The surface covered by the binder on its target, an ASCH domain-containing protein from Vagococcus, ran from an acidic helix near the N terminus across a loop to a largely hydrophobic strand. The binder was a nanobody, numbered here sequentially along its chain. All structures and effects of mutation were inferred from computational predictions, and none was measured.

Target sequence: MTDVIDLWEDFRATSDKSLPLDFTLLQFGNTKEMANDLANLVMTGEKTATSSLVPFNDYRNRKVSEVGDCYLLMGGNKECLAFLQITKTETCSFASITPQFAKEEGDGTFERWLEIHQAYYGHQMTLLGESLQPETKLHCEWFNVIHDLRN

Starting nanobody: QVQLQESGGGLVQAGGSLRLSCAASGRLSLVNAIGWFRQAPGKEREFVAAVYRRNGTTYNADSVKGRFTISRDNAKNTVSLQMNSLKPEDTAVYYCAARLLRWRGGPPKYYWGQGTQVTVSS

Modelled complex:
Amino acid sequence: MTDVIDLWEDFRATSDKSLPLDFTLLQFGNTKEMANDLANLVMTGEKTATSSLVPFNDYRNRKVSEVGDCYLLMGGNKECLAFLQITKTETCSFASITPQFAKEEGDGTFERWLEIHQAYYGHQMTLLGESLQPETKLHCEWFNVIHDLRN
Amino acid sequence: QVQLQESGGGLVQAGGSLRLSCAASGRLSLVNAIGWFRQAPGKEREFVAAVYRRNGTTYNADSVKGRFTISRDNAKNTVSLQMNSLKPEDTAVYYCAARLLRWRGGPPKYYWGQGTQVTVSS
């Protein structure tokens, strides 16, 4: 398999952008099939955002993305698909999520987004001994594909 | 599996110099930086210096800036720390560390050497 650090450095050397030295490995979803589906949405431009649950991030002492952070997007078979860069971050409440953000996260409709994230974030909140509330905070991140690695 | 072997520690007078070396072997393709941390008795492990893999960019902690120089020998897969103008407060166990690419949301991943003692006497 290709050395991913060499791919990053070669891209940085030819880019007209100021890019950080570091990047992080990224797979969306927790199954091979979901990872492939979500990565395809990124590669088609349909998925340009992602969210995470602030109370759960805090509980795990999990560092969240900052603007400028870069990722190597990998598919479900660990194939290298693209370099991404975070362009915007925002802390929002669960109740403030819009149909536009649901589309940007790749879920198509707000109703579909809500169905998925009530279940997902609801479960995470129960692990904390709490329940998901309208004011529960999310960390929202937007990104661009800055380099397509597919042939 | 990354293996790191430190050498070059010892006892030195204040104001003196010492050169630490770290030989790296194993699966280095995910290693994006190699560097040094140190831990004095009763204190937390602290960053000293690092060199990034391909472009050779170096970073030093403020406490050692201007005194310590990290360098990399790609032919030997070694990273060296030249320590000049040593002070008693530089006394510590010095650990070579290799930092790996991590998964988003996962913990930072490091491989560590066993450490080498540096003692600076007055």

In the starting model, the nanobody's CDR2 lay over the helix and loop, where its Arg53 formed a salt bridge with target Asp3. CDR3 ran along the strand, with Leu101 and Trp103 packed around target Leu25, and Arg102 and Arg104 hydrogen-bonded to that residue's backbone. Each step mutated the nanobody's parent sequence, meaning the best design up to that point.

In step 1, the CDR2 mutation Asn55His raised predicted binding. Asn55 had only grazed target Glu9, Arg12 and Leu21, whereas histidine packed against Leu21, plausibly because its ring offered the leucine a broader surface. Nearby, the nanobody's Arg54 gained contacts with target Asp3 and Ile5, while its Arg53 left Ile5 and its Tyr52 left Leu21. His55 was carried forward.

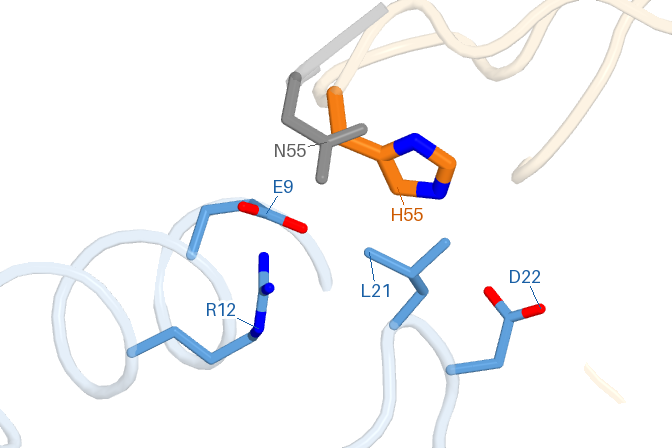
Asn55His near target Glu9, Arg12, Leu21 and Asp22, with the old side chain in gray, the new one in orange and target residues in blue. Here and below, any dashes link polar atoms that lie close in one sampled model; the text follows the consensus of the predictions, so the two can differ.

Following Leu30Phe, Tyr52Thr and Arg104Ser in step 2, predicted binding was sharply reduced. The variant could not be placed reliably on the target. In the parent, Tyr52 had hydrogen-bonded to target Asp22, and Arg104 had packed on target Leu26 and Tyr71 while pairing with Glu141. The shorter replacements may have fallen short of these partners, but no single mutation could be blamed.

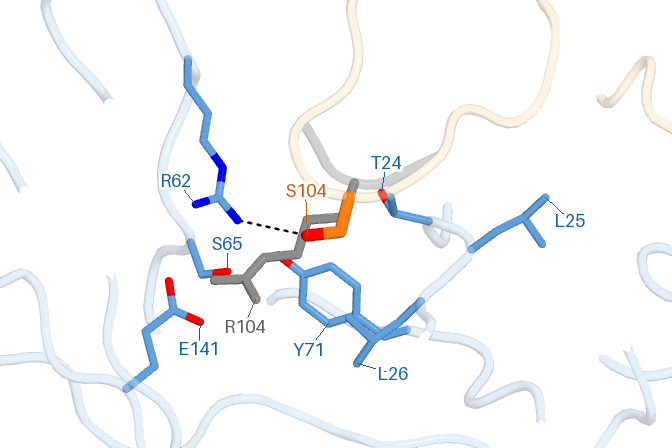
Arg104Ser with target Leu25, Leu26, Ser65, Tyr71 and Glu141.

The Arg54Gly variant of step 3 outperformed the parent sequence in predicted binding. Arg54 had formed salt bridges with target Asp3 and Asp6 and packed on Ile5 and Glu9, while glycine made hardly any contact. However, the nanobody's Arg53 returned to Ile5, and its His55 replaced Tyr52 in hydrogen-bonding to target Asp22. The extra room or backbone freedom of glycine may have let its neighbors settle. Gly54 was retained.

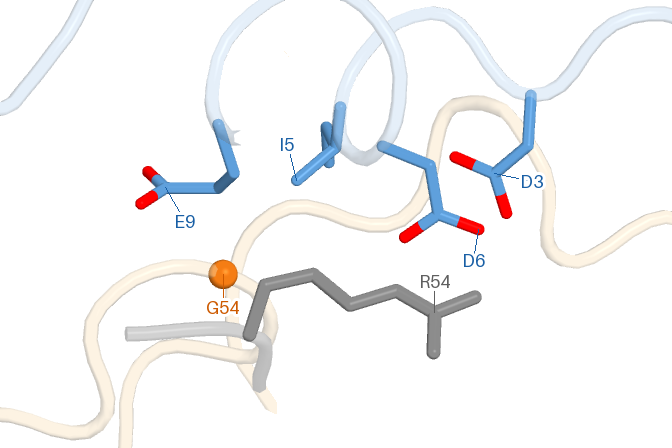
Arg54Gly with target Asp3, Ile5, Asp6 and Glu9.

In step 4, the mutant combining Leu30Asp, Gly54Leu and Arg104Val looked far weaker in the predictions. Leu54 packed on target Ile5, Trp8 and Glu9, but His55 lost its bond to target Asp22. Val104 kept the backbone bond and hydrophobic packing at the strand while losing target Ser65 and Glu141. Asp30 brought negative charge near an acidic region. Any of these could have contributed.

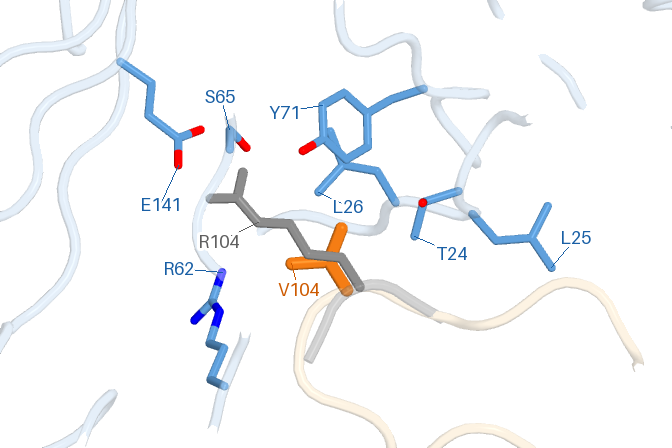
Arg104Val with target Leu25, Leu26, Ser65, Tyr71 and Glu141.

Gly54His, in step 5, was predicted to be unfavorable. Histidine packed on target Ile5 and hydrogen-bonded to Asp6, but the nanobody's Arg53 lost its own packing on Ile5. As with arginine at this position, the added contacts apparently did not repay the cost of accommodating a side chain.

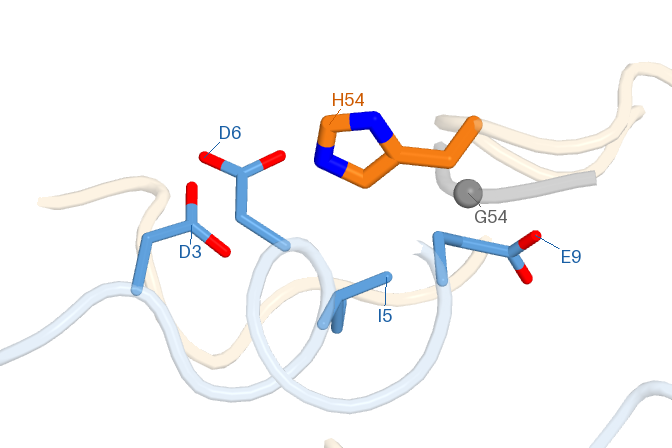
Gly54His with target Asp3, Ile5, Asp6 and Glu9.

Introducing Leu30Thr into CDR1 in step 6 left the modelled grip on the target essentially unchanged. Leucine had brushed target Val4, Ile5 and Leu25, and threonine was similarly peripheral, near Met1 and Val4. The adjacent Ser29 traded packing on target Asp3 for a backbone bond to Val4. Position 30 seemed to contribute little directly, and the parent was kept.

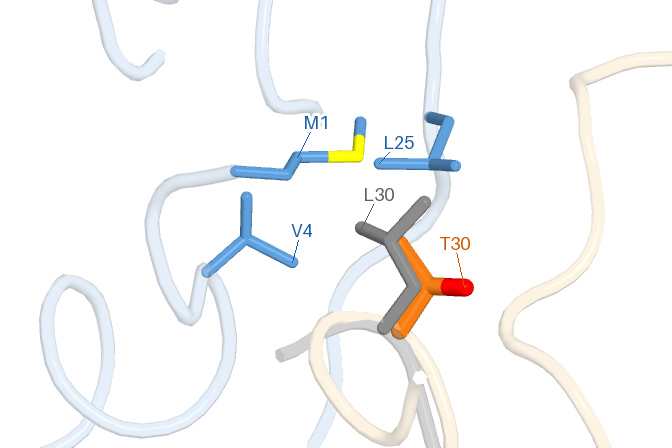
Leu30Thr with target Met1, Val4 and Leu25.

With Ser29Leu, Gly54Lys and Gly105Arg in step 7, predicted binding stayed about level. Leu29 added packing on target Met1, and Lys54 formed salt bridges with Asp3 and Asp6. Arg105 bonded to the backbone of target Gly29 but sat near the like-charged Arg62. Meanwhile, the nanobody's Arg53 left Ile5, and its Asn32 and Tyr52 took over from His55 at target Asp22. Gains and losses may have cancelled, and none of the mutations was adopted.

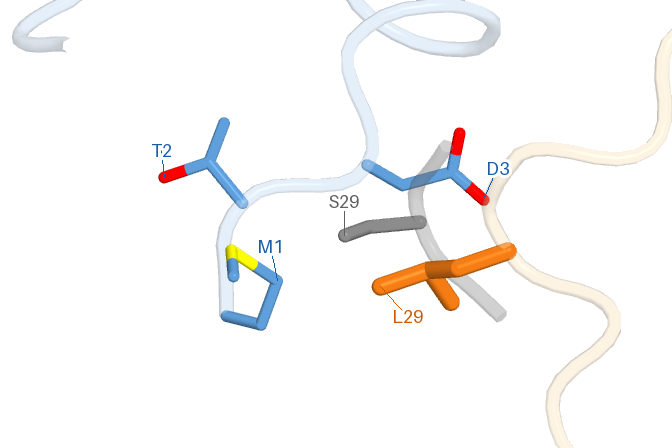
Ser29Leu with target Met1, Thr2 and Asp3.

After His55Tyr in step 8, predicted binding was reduced. Histidine had both packed on target Leu21 and hydrogen-bonded to Asp22, whereas the larger tyrosine lay against Glu9 and Arg12 on the helix. Although the nanobody's Asn32 and Tyr52 picked up bonds to Asp22, the result suggested that the compact histidine ring suited this loop better.

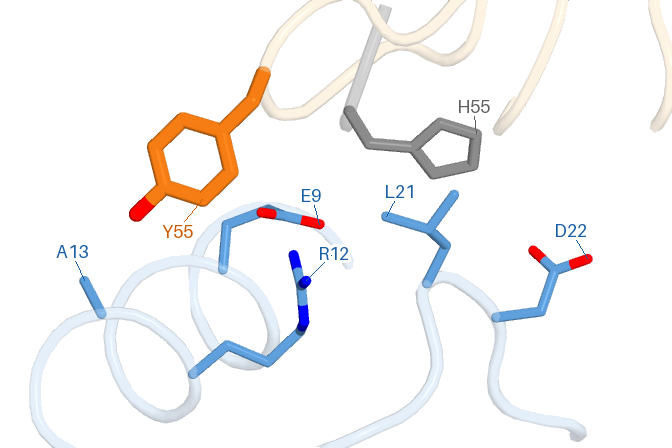
His55Tyr with target Glu9, Arg12, Leu21 and Asp22.

The Arg53Tyr variant of step 9 was predicted to bind less well than the parent sequence. Arginine had supplied a positive charge for target Asp3 and a flexible stem that could rest on Ile5. Tyrosine lost the salt bridge and only skimmed Ile5, so its rigid, neutral ring appeared to be a poor substitute.

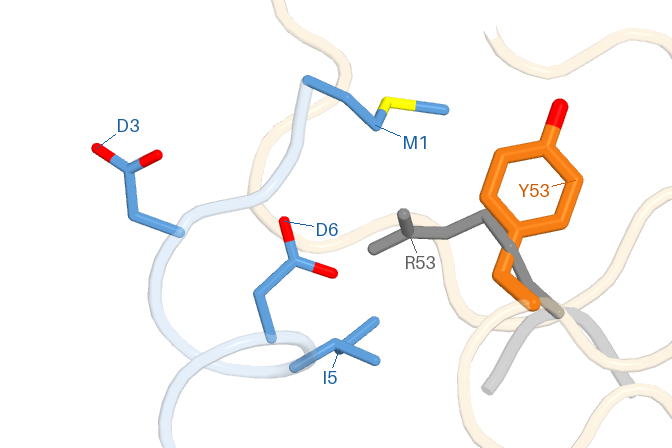
Arg53Tyr with target Asp3, Ile5 and Asp6.

In step 10, the CDR3 mutant Arg104Phe looked about equal to the parent in predicted binding. Phenylalanine gave up the bond to target Ser65 and the salt bridge with Glu141, but kept the backbone bond to Leu25 and the packing on Leu26 and Tyr71. It also packed on target Arg62, where arginine had faced a like charge. That relief may have offset the lost polar contacts. The parent was kept.

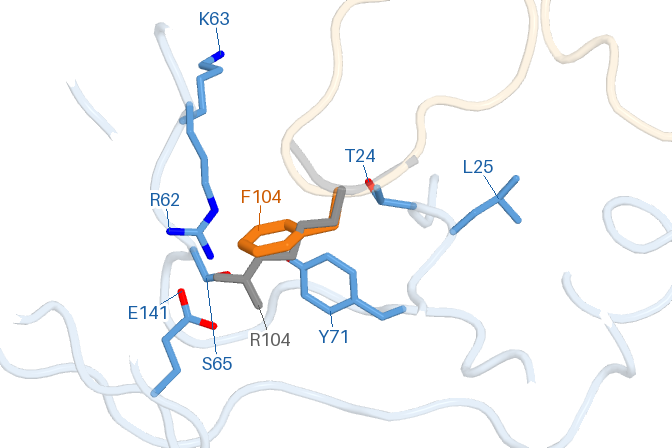
Arg104Phe with target Leu25, Arg62, Ser65, Tyr71 and Glu141.

Ser29Asn, Arg53Val and Arg104Lys, combined in step 11, had little net effect on predicted binding. Asn29 packed on target Met1 instead of Asp3, and Val53 made no lasting contact. Lys104 preserved the interactions with target Leu25, Leu26, Tyr71 and Glu141, dropping the bond to Ser65 but also the close approach to Arg62. Arg53 was thus dispensable in this combination, perhaps through compensation elsewhere. The set was not adopted.

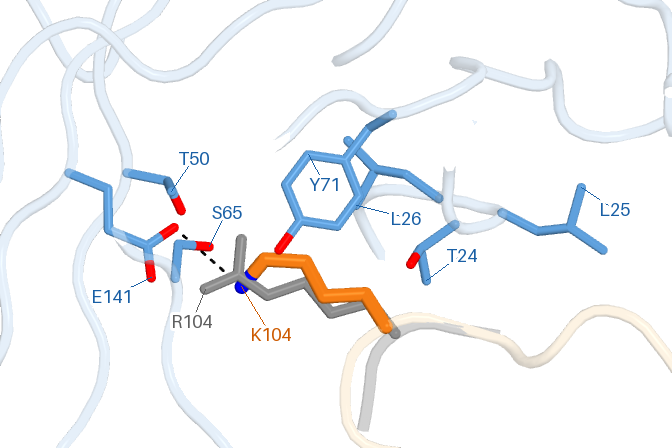
Arg104Lys with target Leu25, Leu26, Tyr71 and Glu141.

Grafting Arg53Tyr, His55Phe and Arg104Glu onto the parent sequence in step 12 greatly loosened its predicted grip. No dependable bound arrangement emerged, so explanations rested on the parent's contacts. Tyr53 had already been unfavorable alone, phenylalanine could not reproduce the histidine side chain's bond to target Asp22, and Glu104 would have placed a negative charge by target Glu141.

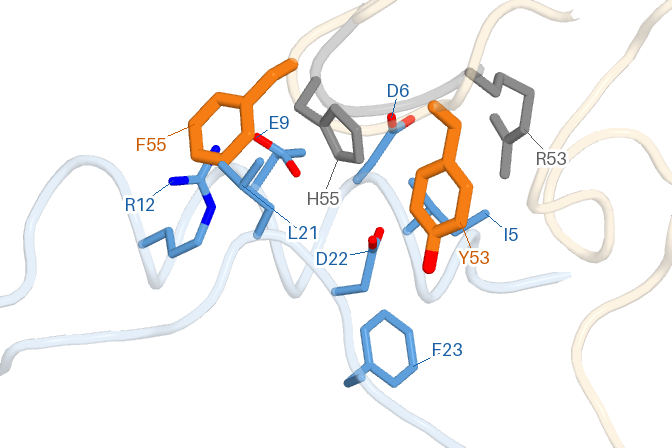
His55Phe and Arg53Tyr, with the variant laid onto the parent's pose, near target Ile5, Glu9, Leu21 and Asp22.

With Leu30Thr, Arg104Lys and Gly105Gln in step 13, predicted binding went up. Thr30 made no persistent contact. Lys104 kept arginine's packing and polar partners, no longer crowded target Arg62, and added bonds to the backbone of Lys63. Where glycine had scarcely reached the target, Gln105 bonded to the backbone of Gln27 and, through its own backbone, to Arg62. The nanobody's Arg102 also gained contacts with target Asn61 and Lys63, and its Pro107 with Asn61. Since Thr30 alone had been neutral, this wider CDR3 footprint was the likelier cause, though the shares of Lys104 and Gln105 were not separated. All three mutations were carried forward.

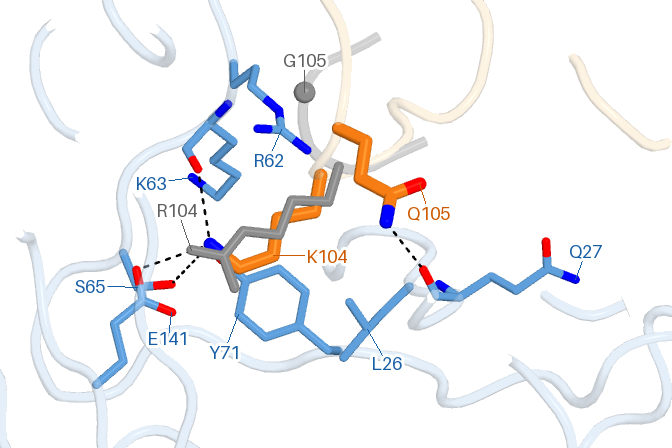
Arg104Lys and Gly105Gln with target Gln27, Arg62, Lys63, Ser65 and Glu141.

Following Leu101Glu in step 14, predicted binding was greatly reduced. Leucine had occupied a hydrophobic patch formed by target Ile5, Phe23 and Leu25, and glutamate retained only Leu25. The nanobody's His55 also shifted from target Leu21 and Asp22 to Asp6 and Asp10. A charged group on this nonpolar patch probably cost both packing and hydration, and appeared to unsettle CDR2 as well.

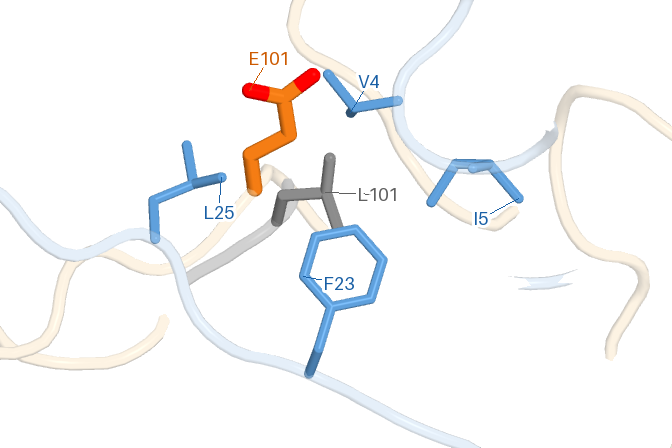
Leu101Glu with target Ile5, Phe23 and Leu25.

In step 15, the variant carrying Tyr52Arg, Arg53Ile and Gly54Glu fell far below the parent sequence in predicted binding. Arg52 gained a salt bridge with target Asp22, but His55 lost its bond there. Ile53 surrendered the contacts with target Asp3 and Ile5, while Glu54 packed on Ile5 and Glu9, close to the like-charged Asp6. Repulsion from the acidic helix was a plausible contributor, though it was not tested alone.

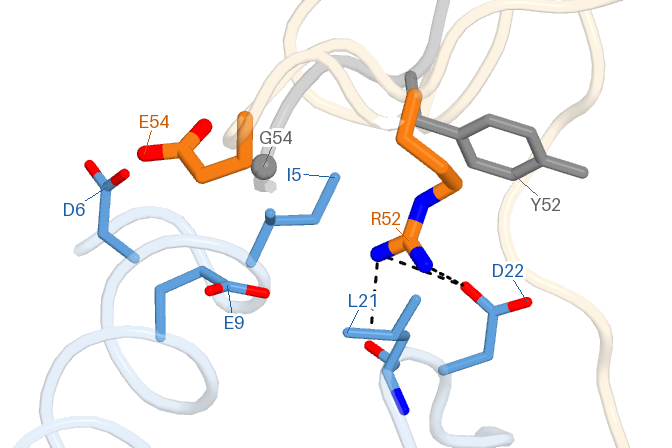
Gly54Glu and Tyr52Arg with target Ile5, Asp6, Glu9 and Asp22.

The best design overall was that of step 13, carrying Leu30Thr, Arg54Gly, Asn55His, Arg104Lys and Gly105Gln. Its interface was modelled with confidence, and it was predicted to bind far better than the starting nanobody.

Final nanobody: QVQLQESGGGLVQAGGSLRLSCAASGRLSTVNAIGWFRQAPGKEREFVAAVYRGHGTTYNADSVKGRFTISRDNAKNTVSLQMNSLKPEDTAVYYCAARLLRWKQGPPKYYWGQGTQVTVSS

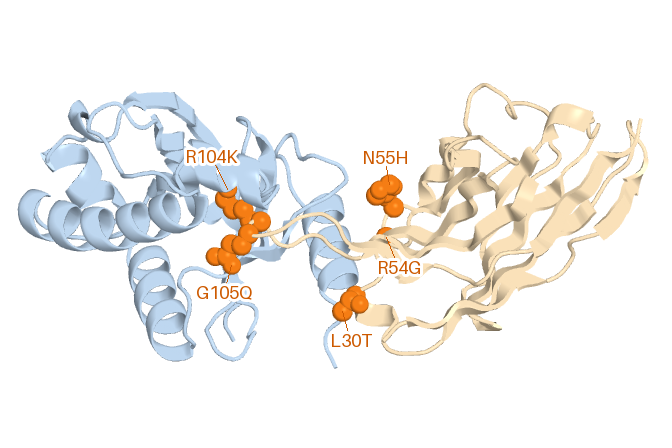
The final complex, with the target in pale blue, the nanobody in pale orange and side chains that differ from the start as orange spheres.

Overall, the predictions favored a CDR3 anchored along the target's strand. This meant a hydrophobic Leu101 on the patch of target Ile5, Phe23 and Leu25, Trp103 over target Leu25, Leu26 and Met74, and backbone bonds from positions 102 and 104, although Arg102 and Trp103 were never varied. Position 104 accepted long or aromatic side chains that covered target Leu26 and Tyr71, and lysine paired with Gln105 accompanied additional bonds to the target loop from Asn61 to Lys63. In CDR2, the predictions favored arginine at 53 for target Asp3 and Ile5, glycine at 54, and histidine at 55 for target Leu21 and Asp22. They argued against glutamate at 101, tyrosine at 53 or 55, and bulk at 54. Less certainly, because these appeared only in combinations, they also disfavored acidic residues facing the helix and short or acidic side chains at 104.